# Substitutions in a nanobody designed against thioredoxin

The target is thioredoxin from Alicyclobacillaceae: MEEIRTSDRYREAVQSGRVVVEFYATWCPDCRRIEPYLGEWEEKYRGQFTLIRVNRDEVPELAEELQILGIPTFLVYDQGREVKRLFSRDAKSKEQVEQFLDKAYA

Starting nanobody, numbered sequentially along the chain: ELQLVESGGGLVQAGGSLTVSCAASGFTVSDYTTGWSRQAPGKERELVAYIDSDGGIWYEDTVKGRFTISRDNAKNTLYLQMNSLKPEDTAMYYCARYDLGDVDYVYWGQGTQVTVSG

This is the structural model for those sequences.
């Protein structure tokens, strides 16, 4: 799973294909709760979309630009365009995130 | 006025024990997810343990079995009891209250230094 460390790399990573982005922080309780399932999700959704991560504290200007107000936040891209977003209030459990990812491109 | 004041840090030998405390004011500790994070020099601050408003507890893998988070609602105080301390546990330990919702805010204490020698 790719970790995005700059705004330029972010724009390159999301501009083509189907990409889902998790914004997170290393101190975030909800982020740590779901973290064990990221590998499982990358495998489960292989062939449907690419899953990538951004540490909002490493790229704070990007998080501000995209209005990432809570974490974790998931953004869904289709050919460089954000088409859906899962807000942190709805991303607190494995089940909540999986329900969203199952329908990300539906 | 919301305040989080950590105390109880110090120098301890490897294998020893230490308890850090976080006295909270301006809010009720049990109404929020609260926890401990630590930051070693040159590293990012990382979550160590939390306890949520329902009493659910989480520990980082490297401290599980050695550290115990608890709270005393009568004293409105959060604790982290650290046993079997290792040099890699050396860090500034921060207490936090998490306002997790539509807009996430984290309220940090000033930190208390824990140094493990040997």
């Amino acid at each position: 799973m790719e970790e995005i460390r700059t705004s330029d790399r972010y724009r390159e990573a999301v501009q083509s294909g189907r990409v889902v982005v998790e914004f997170y922080a290393t101190w975030c309780p909800d982020c740590r709760r779901i973290e064990p399932y990221l590998g499982e999700w990358e495998e489960k959704y292989r062939g449907q979309f690419t899953l990538i991560r951004v540490n909002r504290d490493e790229v704070p200007e990007l998080a501000e630009e995209l209005q990432i107000l809570g974490i974790p936040t998931f953004l869904v891209y289709d050919q460089g365009r954000e088409v859906k977003r899962l807000f942190s209030r709805d991303a607190k459990s494995k089940e909540q995130v999986e329900q969203f990812l199952d329908k990300a491109y539906a | 006025e919301l305040q989080l004041v950590e105390s109880g840090g110090g120098l301890v030998q490897a294998g020893g024990s230490l308890t850090v405390s976080c006295a909270a004011s301006g809010f009720t500790v049990s109404d929020y997810t609260t926890g401990w994070s630590r930051q070693a020099p040159g590293k990012e601050r990382e979550l160590v343990a939390y306890i949520d408003s329902d009493g659910g507890i989480w520990y980082e893998d490297t401290v599980k079995g050695r550290f115990t988070i608890s709270r005393d609602n009568a004293k409105n105080t959060l604790y982290l009891q650290m046993n079997s301390l290792k040099p890699e546990d050396t860090a500034m330990y921060y207490c936090a209250r998490y306002d997790l919702g539509d807009v996430d805010y984290v309220y940090w204490g000033q930190g208390t230094q824990v140094t493990v020698s040997g």

All structures and outcomes here are computed rather than measured, and real binding may differ.

1. What happens when Asp102→Phe puts an aromatic ring into the binder's CDR3? Predicted affinity decreases. In the parent, the best design so far, Asp102 lies against target Arg89 and forms a salt bridge with it. Phe102 only grazes that arginine, and binder Val103 also loses its packing against target Leu69. The ring seems a poor exchange for the charge pair.

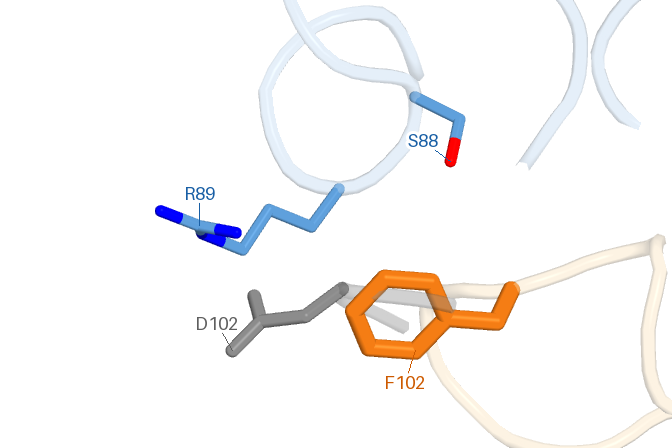
Asp102→Phe, with the old binder laid onto the new pose, the old side chain in gray, the new one in orange, and target Ser88 and Arg89 in blue. In every panel, a dashed line is a polar contact in that particular model; the discussion ignores those that don't recur across predictions.

2. How does a positive charge fare further along CDR3, with Val106→Lys? It is predicted to be deleterious. Val106 rests against target Trp27, whereas the mutant cannot be placed reliably on the target. A flexible, charged side chain may be a poorer partner for this indole ring than the nonpolar valine.

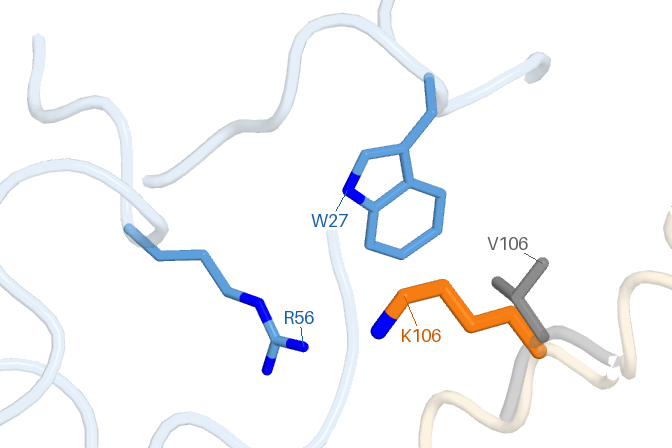
Val106→Lys, shown with target Trp27 and Arg56.

3. What does Tyr98→Trp, which enlarges an aromatic ring in CDR3, do to binding? It is predicted to impair it severely. Tyr98 packs against target Trp27 and Pro29 and hydrogen-bonds to the Trp27 backbone. The mutant has no dependable bound structure, but tryptophan's bulkier double ring plausibly fails to fit the same space.

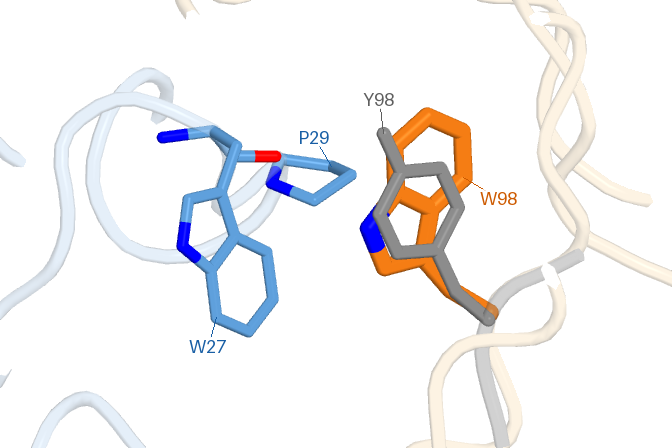
Tyr98→Trp beside target Trp27 and Pro29.

4. In CDR2, what follows from trading a ring for a branched chain with Tyr50→Ile? Predicted affinity decreases sharply. Tyr50 does two jobs, lying against target Pro29 and hydrogen-bonding to target Arg33. The mutant's position on the target is uncertain. Isoleucine is hydrophobic, but it lacks both a flat face for the proline and a hydroxyl for the arginine, and either loss could matter.

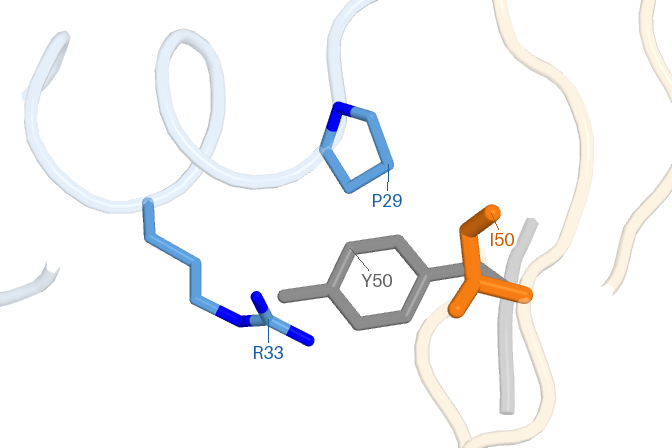
Tyr50→Ile, shown with target Pro29 and Arg33.

5. And what of Tyr50→Glu, which places an acid near target Arg33? This is predicted to be strongly deleterious. Glutamate could in principle pair with the arginine, yet no convincing complex emerges. Taken with the isoleucine mutant, this suggests that neither a nonpolar chain nor a polar group alone replaces tyrosine's combination of packing and hydrogen bonding.

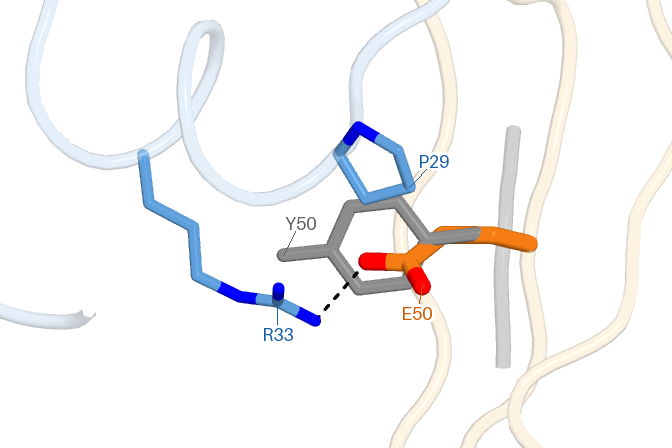
Tyr50→Glu near target Pro29 and Arg33.

6. How does Asp102→Thr, which keeps the side chain small and polar, compare with the parent? It is predicted to impair binding. Threonine cannot reproduce the salt bridge to target Arg89, and the mutant's contacts are too uncertain to read. With both a small and a large neutral residue falling short, the missing charge is a likelier cause than size.

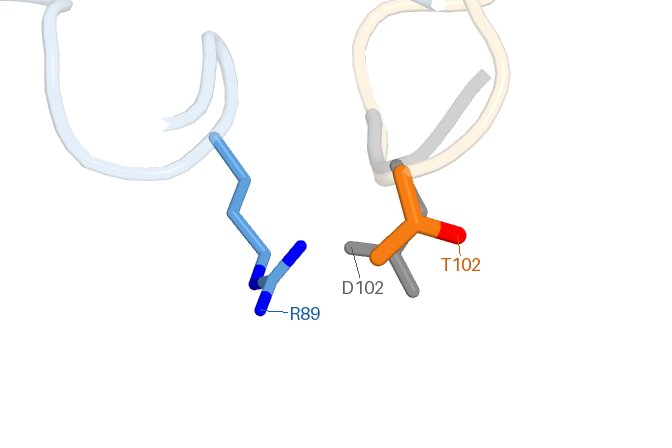
Asp102→Thr, shown with target Arg89.

7. What comes of shortening a CDR3 side chain with Leu100→Val? Predicted affinity increases, and this mutant becomes the parent. Leu100 only brushes target Pro29, Asp30 and Lys92, and Val100 keeps faint contact with the last two. Binder Tyr98 meanwhile loses its hydrogen bond to the target Trp27 backbone. These contacts do not explain the gain, though the β-branched valine might favor a suitable loop shape.

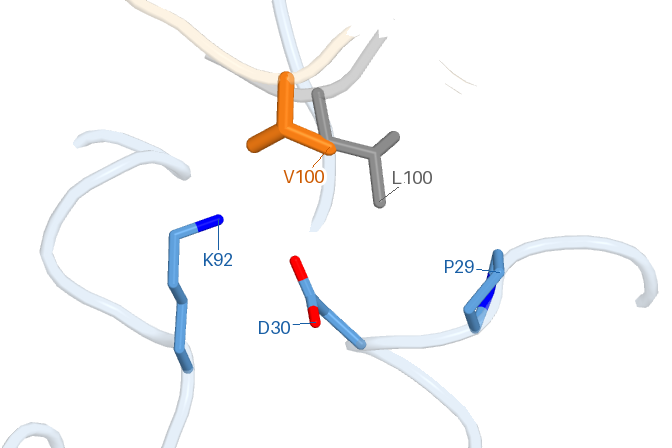
Leu100→Val with target Pro29, Asp30 and Lys92.

8. With Val100 in place, what is the effect of reversing a CDR2 charge by Asp52→Arg? Predicted affinity decreases greatly. Asp52 makes only marginal contact with target Arg33, and the mutant finds no well-defined placement. Charges act beyond touching distance, so repulsion between the two arginines is a reasonable inference, as is crowding by the longer side chain.

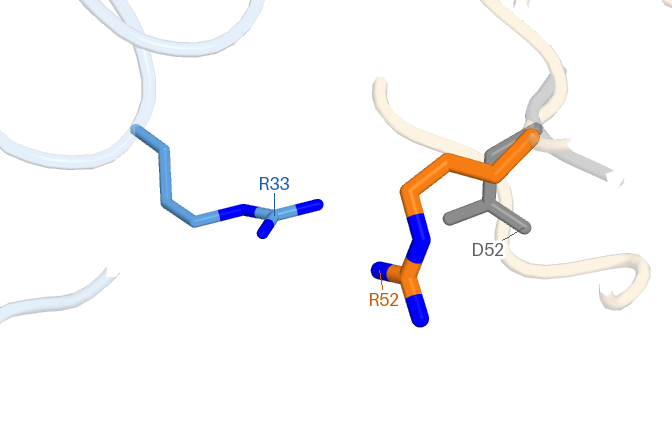
Asp52→Arg beside target Arg33.

9. What does Asp102→Tyr, offering both a ring and a hydroxyl, do? It is predicted to be deleterious. The salt bridge to target Arg89 gives way to glancing contacts with target Leu69 and Arg89. A third uncharged replacement has now fared worse than aspartate, which strengthens the case that the charge pair matters.

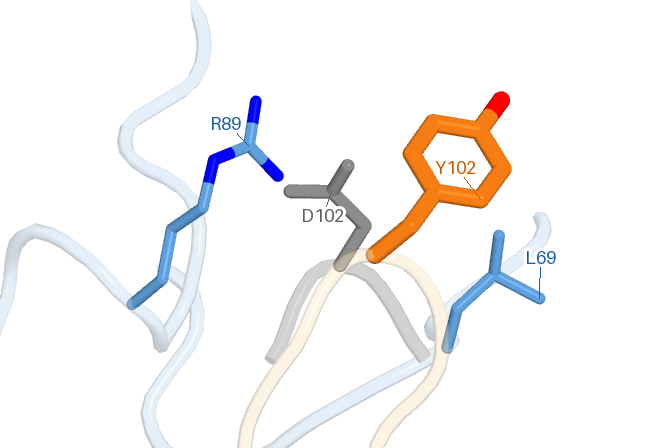
Asp102→Tyr, shown with target Leu69 and Arg89.

10. How does the interface respond to one extra carbon, in Val106→Leu? The substitution is predicted to impair binding heavily. The parent's valine sits against target Trp27, while the mutant yields no trustworthy arrangement of the two proteins. Hydrophobicity alone appears insufficient here, and leucine, which branches further from the backbone, may present an unsuitable shape.

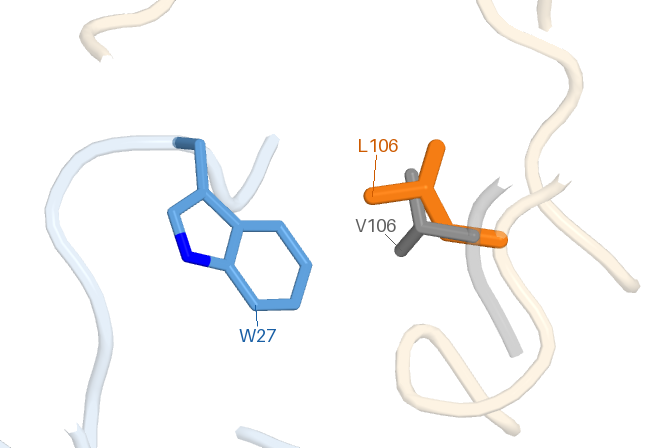
Val106→Leu next to target Trp27.

11. What does Tyr98→Trp do now that the parent carries Val100? Again it is predicted to be strongly deleterious, and the bound structure is unresolved. In this parent, Tyr98 packs against target Trp27 and Pro29 without the backbone hydrogen bond. The repeated penalty therefore points to the fit of the ring more than to the loss of that bond.

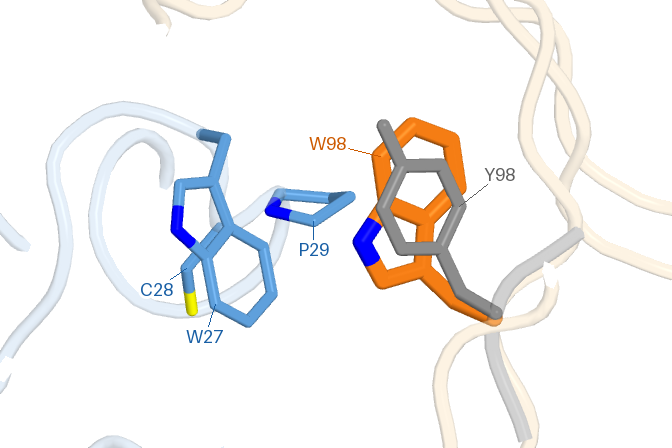
Tyr98→Trp with target Trp27, Cys28 and Pro29.

12. What happens when Asp104→Gly removes a CDR3 side chain? Predicted affinity decreases steeply. Asp104 makes a backbone-to-backbone hydrogen bond with target Leu69, lies against target Gly70, and hydrogen-bonds to the target's Ile71 backbone and Ser88. Glycine keeps only the Leu69 bond. Binder Tyr98 regains its bond to the target Trp27 backbone, but this does not compensate. The aspartate probably anchors CDR3 to these target loops, and glycine may also loosen the chain.

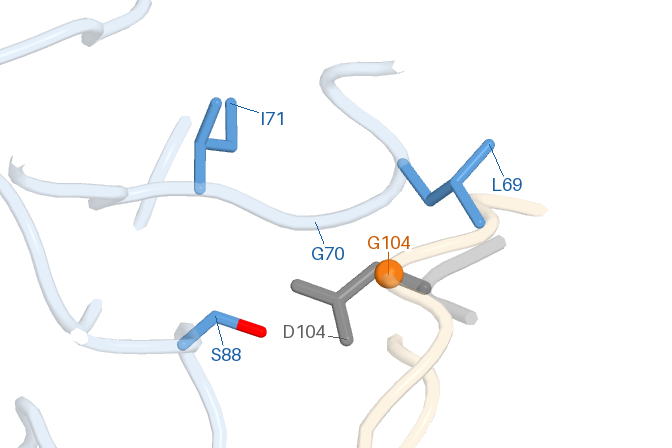
Asp104→Gly among target Leu69, Gly70, Ile71 and Ser88.

13. How does exchanging an aromatic residue for an acid in CDR2, Trp58→Glu, turn out? It is predicted to be highly deleterious. Binder Trp58 packs against target Arg32, and although glutamate might form a salt bridge there, the mutant cannot be positioned with confidence. A broad indole face, capable of cation–π interaction, may suit this arginine better than a flexible carboxylate.

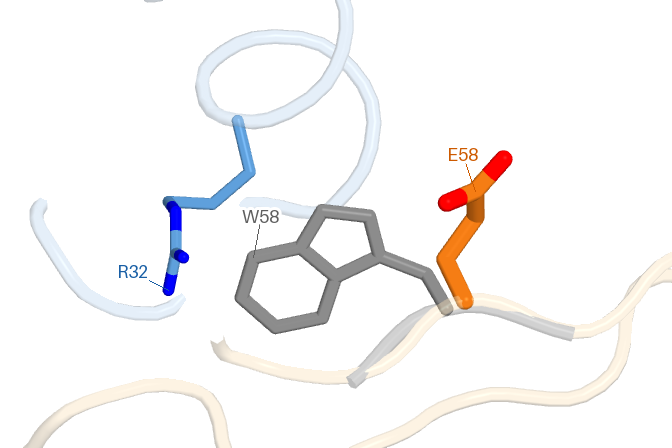
Trp58→Glu, shown with target Arg32.

14. What does an aromatic ring do at binder position 106, with Val106→Tyr? It is predicted to improve binding, and the mutant, which retains Val100, becomes the parent. Tyr106 preserves valine's contact with target Trp27, adds packing against target Ile71, and hydrogen-bonds to the Ile71 backbone. Binder Val100 also now rests against target Ser88 and Arg89. A rigid ring tipped with a hydroxyl seems to bridge two target loops in a way that lysine and leucine do not.

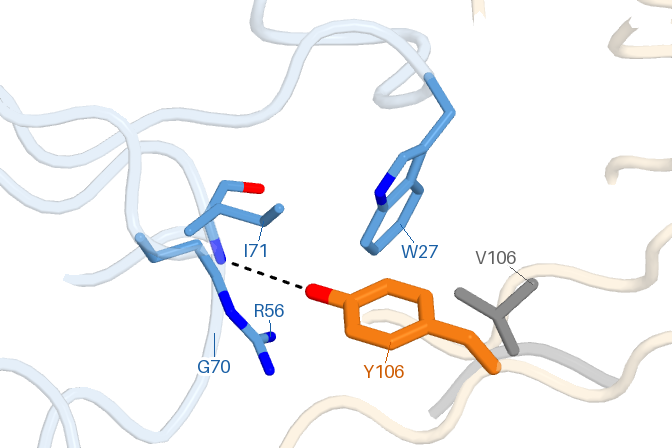
Val106→Tyr with target Trp27, Arg56, Gly70 and Ile71.

15. In this new parent, what results from stiffening CDR3 with Gly101→Pro? Predicted affinity decreases by a wide margin. Gly101 only skims target Ser88 and Arg89, and the mutant's binding geometry is uncertain, so direct contacts explain little. Glycine can adopt backbone angles that proline cannot, and the loop may need that freedom to position its neighboring residues.

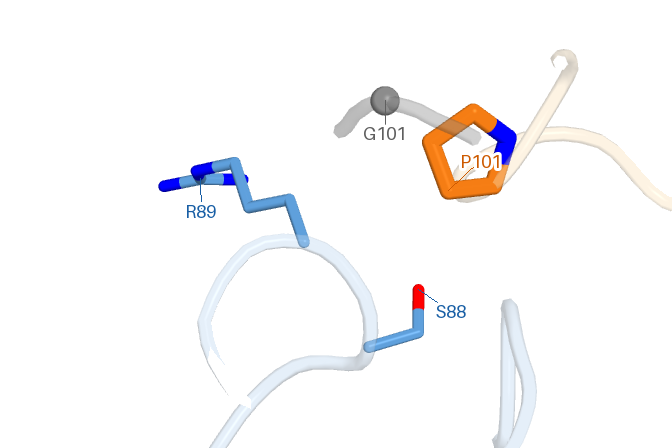
Gly101→Pro, with the mutant laid onto the earlier design's pose, beside target Ser88 and Arg89.

16. What is the consequence of adding an acid to CDR3 with Val103→Asp? It is predicted to impair binding severely. Val103 packs against target Leu69, whereas Asp103 holds no consistent contact with the target. Binder Val100 also loses its packing against target Ser88 and Arg89, and binder Asp104 loses its backbone bond to Leu69. A new contact between binder Thr33 and target Pro29 does not offset this. A charge facing leucine, and set between two other aspartates, probably unsettles the loop.

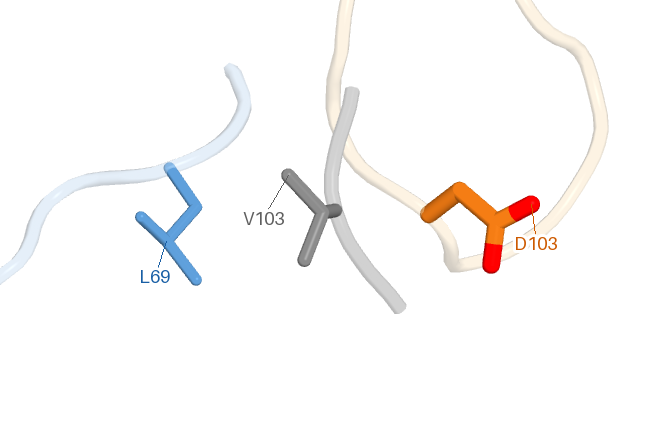
Val103→Asp next to target Leu69.

The best design overall carries Leu100→Val and Val106→Tyr: ELQLVESGGGLVQAGGSLTVSCAASGFTVSDYTTGWSRQAPGKERELVAYIDSDGGIWYEDTVKGRFTISRDNAKNTLYLQMNSLKPEDTAMYYCARYDVGDVDYYYWGQGTQVTVSG

It is predicted to bind much better than the starting nanobody, and its interface is modelled with moderate confidence.

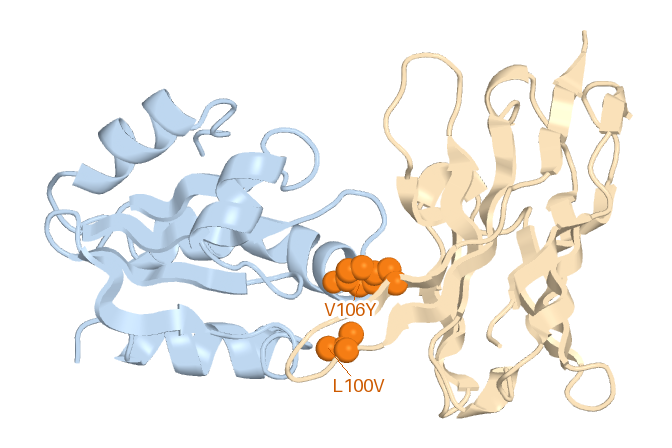
The whole final complex, with the target in pale blue, the binder in pale orange, and the side chains from Leu100→Val and Val106→Tyr as orange spheres.

The predictions favor a binder that surrounds target Trp27 and Pro29 with aromatic and nonpolar side chains. Tyrosine is the preferred residue among those tried at binder positions 50, 98 and 106. At 50 it also hydrogen-bonds to target Arg33, and at 106 it reaches target Ile71. Binder Trp58 supplies a ring for target Arg32. The binder's framework residues Arg45, Leu47 and Trp108 also lie against Trp27, and the first two make backbone hydrogen bonds to target Thr26, although none of the three is tested by substitution.

Along the rest of CDR3, the predictions favor a compact valine at 100, a flexible glycine at 101, an aspartate at 102 to pair with target Arg89, a nonpolar valine at 103 against target Leu69, and an aspartate at 104 to bond with the target's Ile71 backbone and Ser88. They disfavor neutral replacements for either aspartate, loss of the rings at 50 and 58, a larger ring at 98, proline at 101, lysine or leucine at 106, a positive charge at 52, and a negative charge at 103.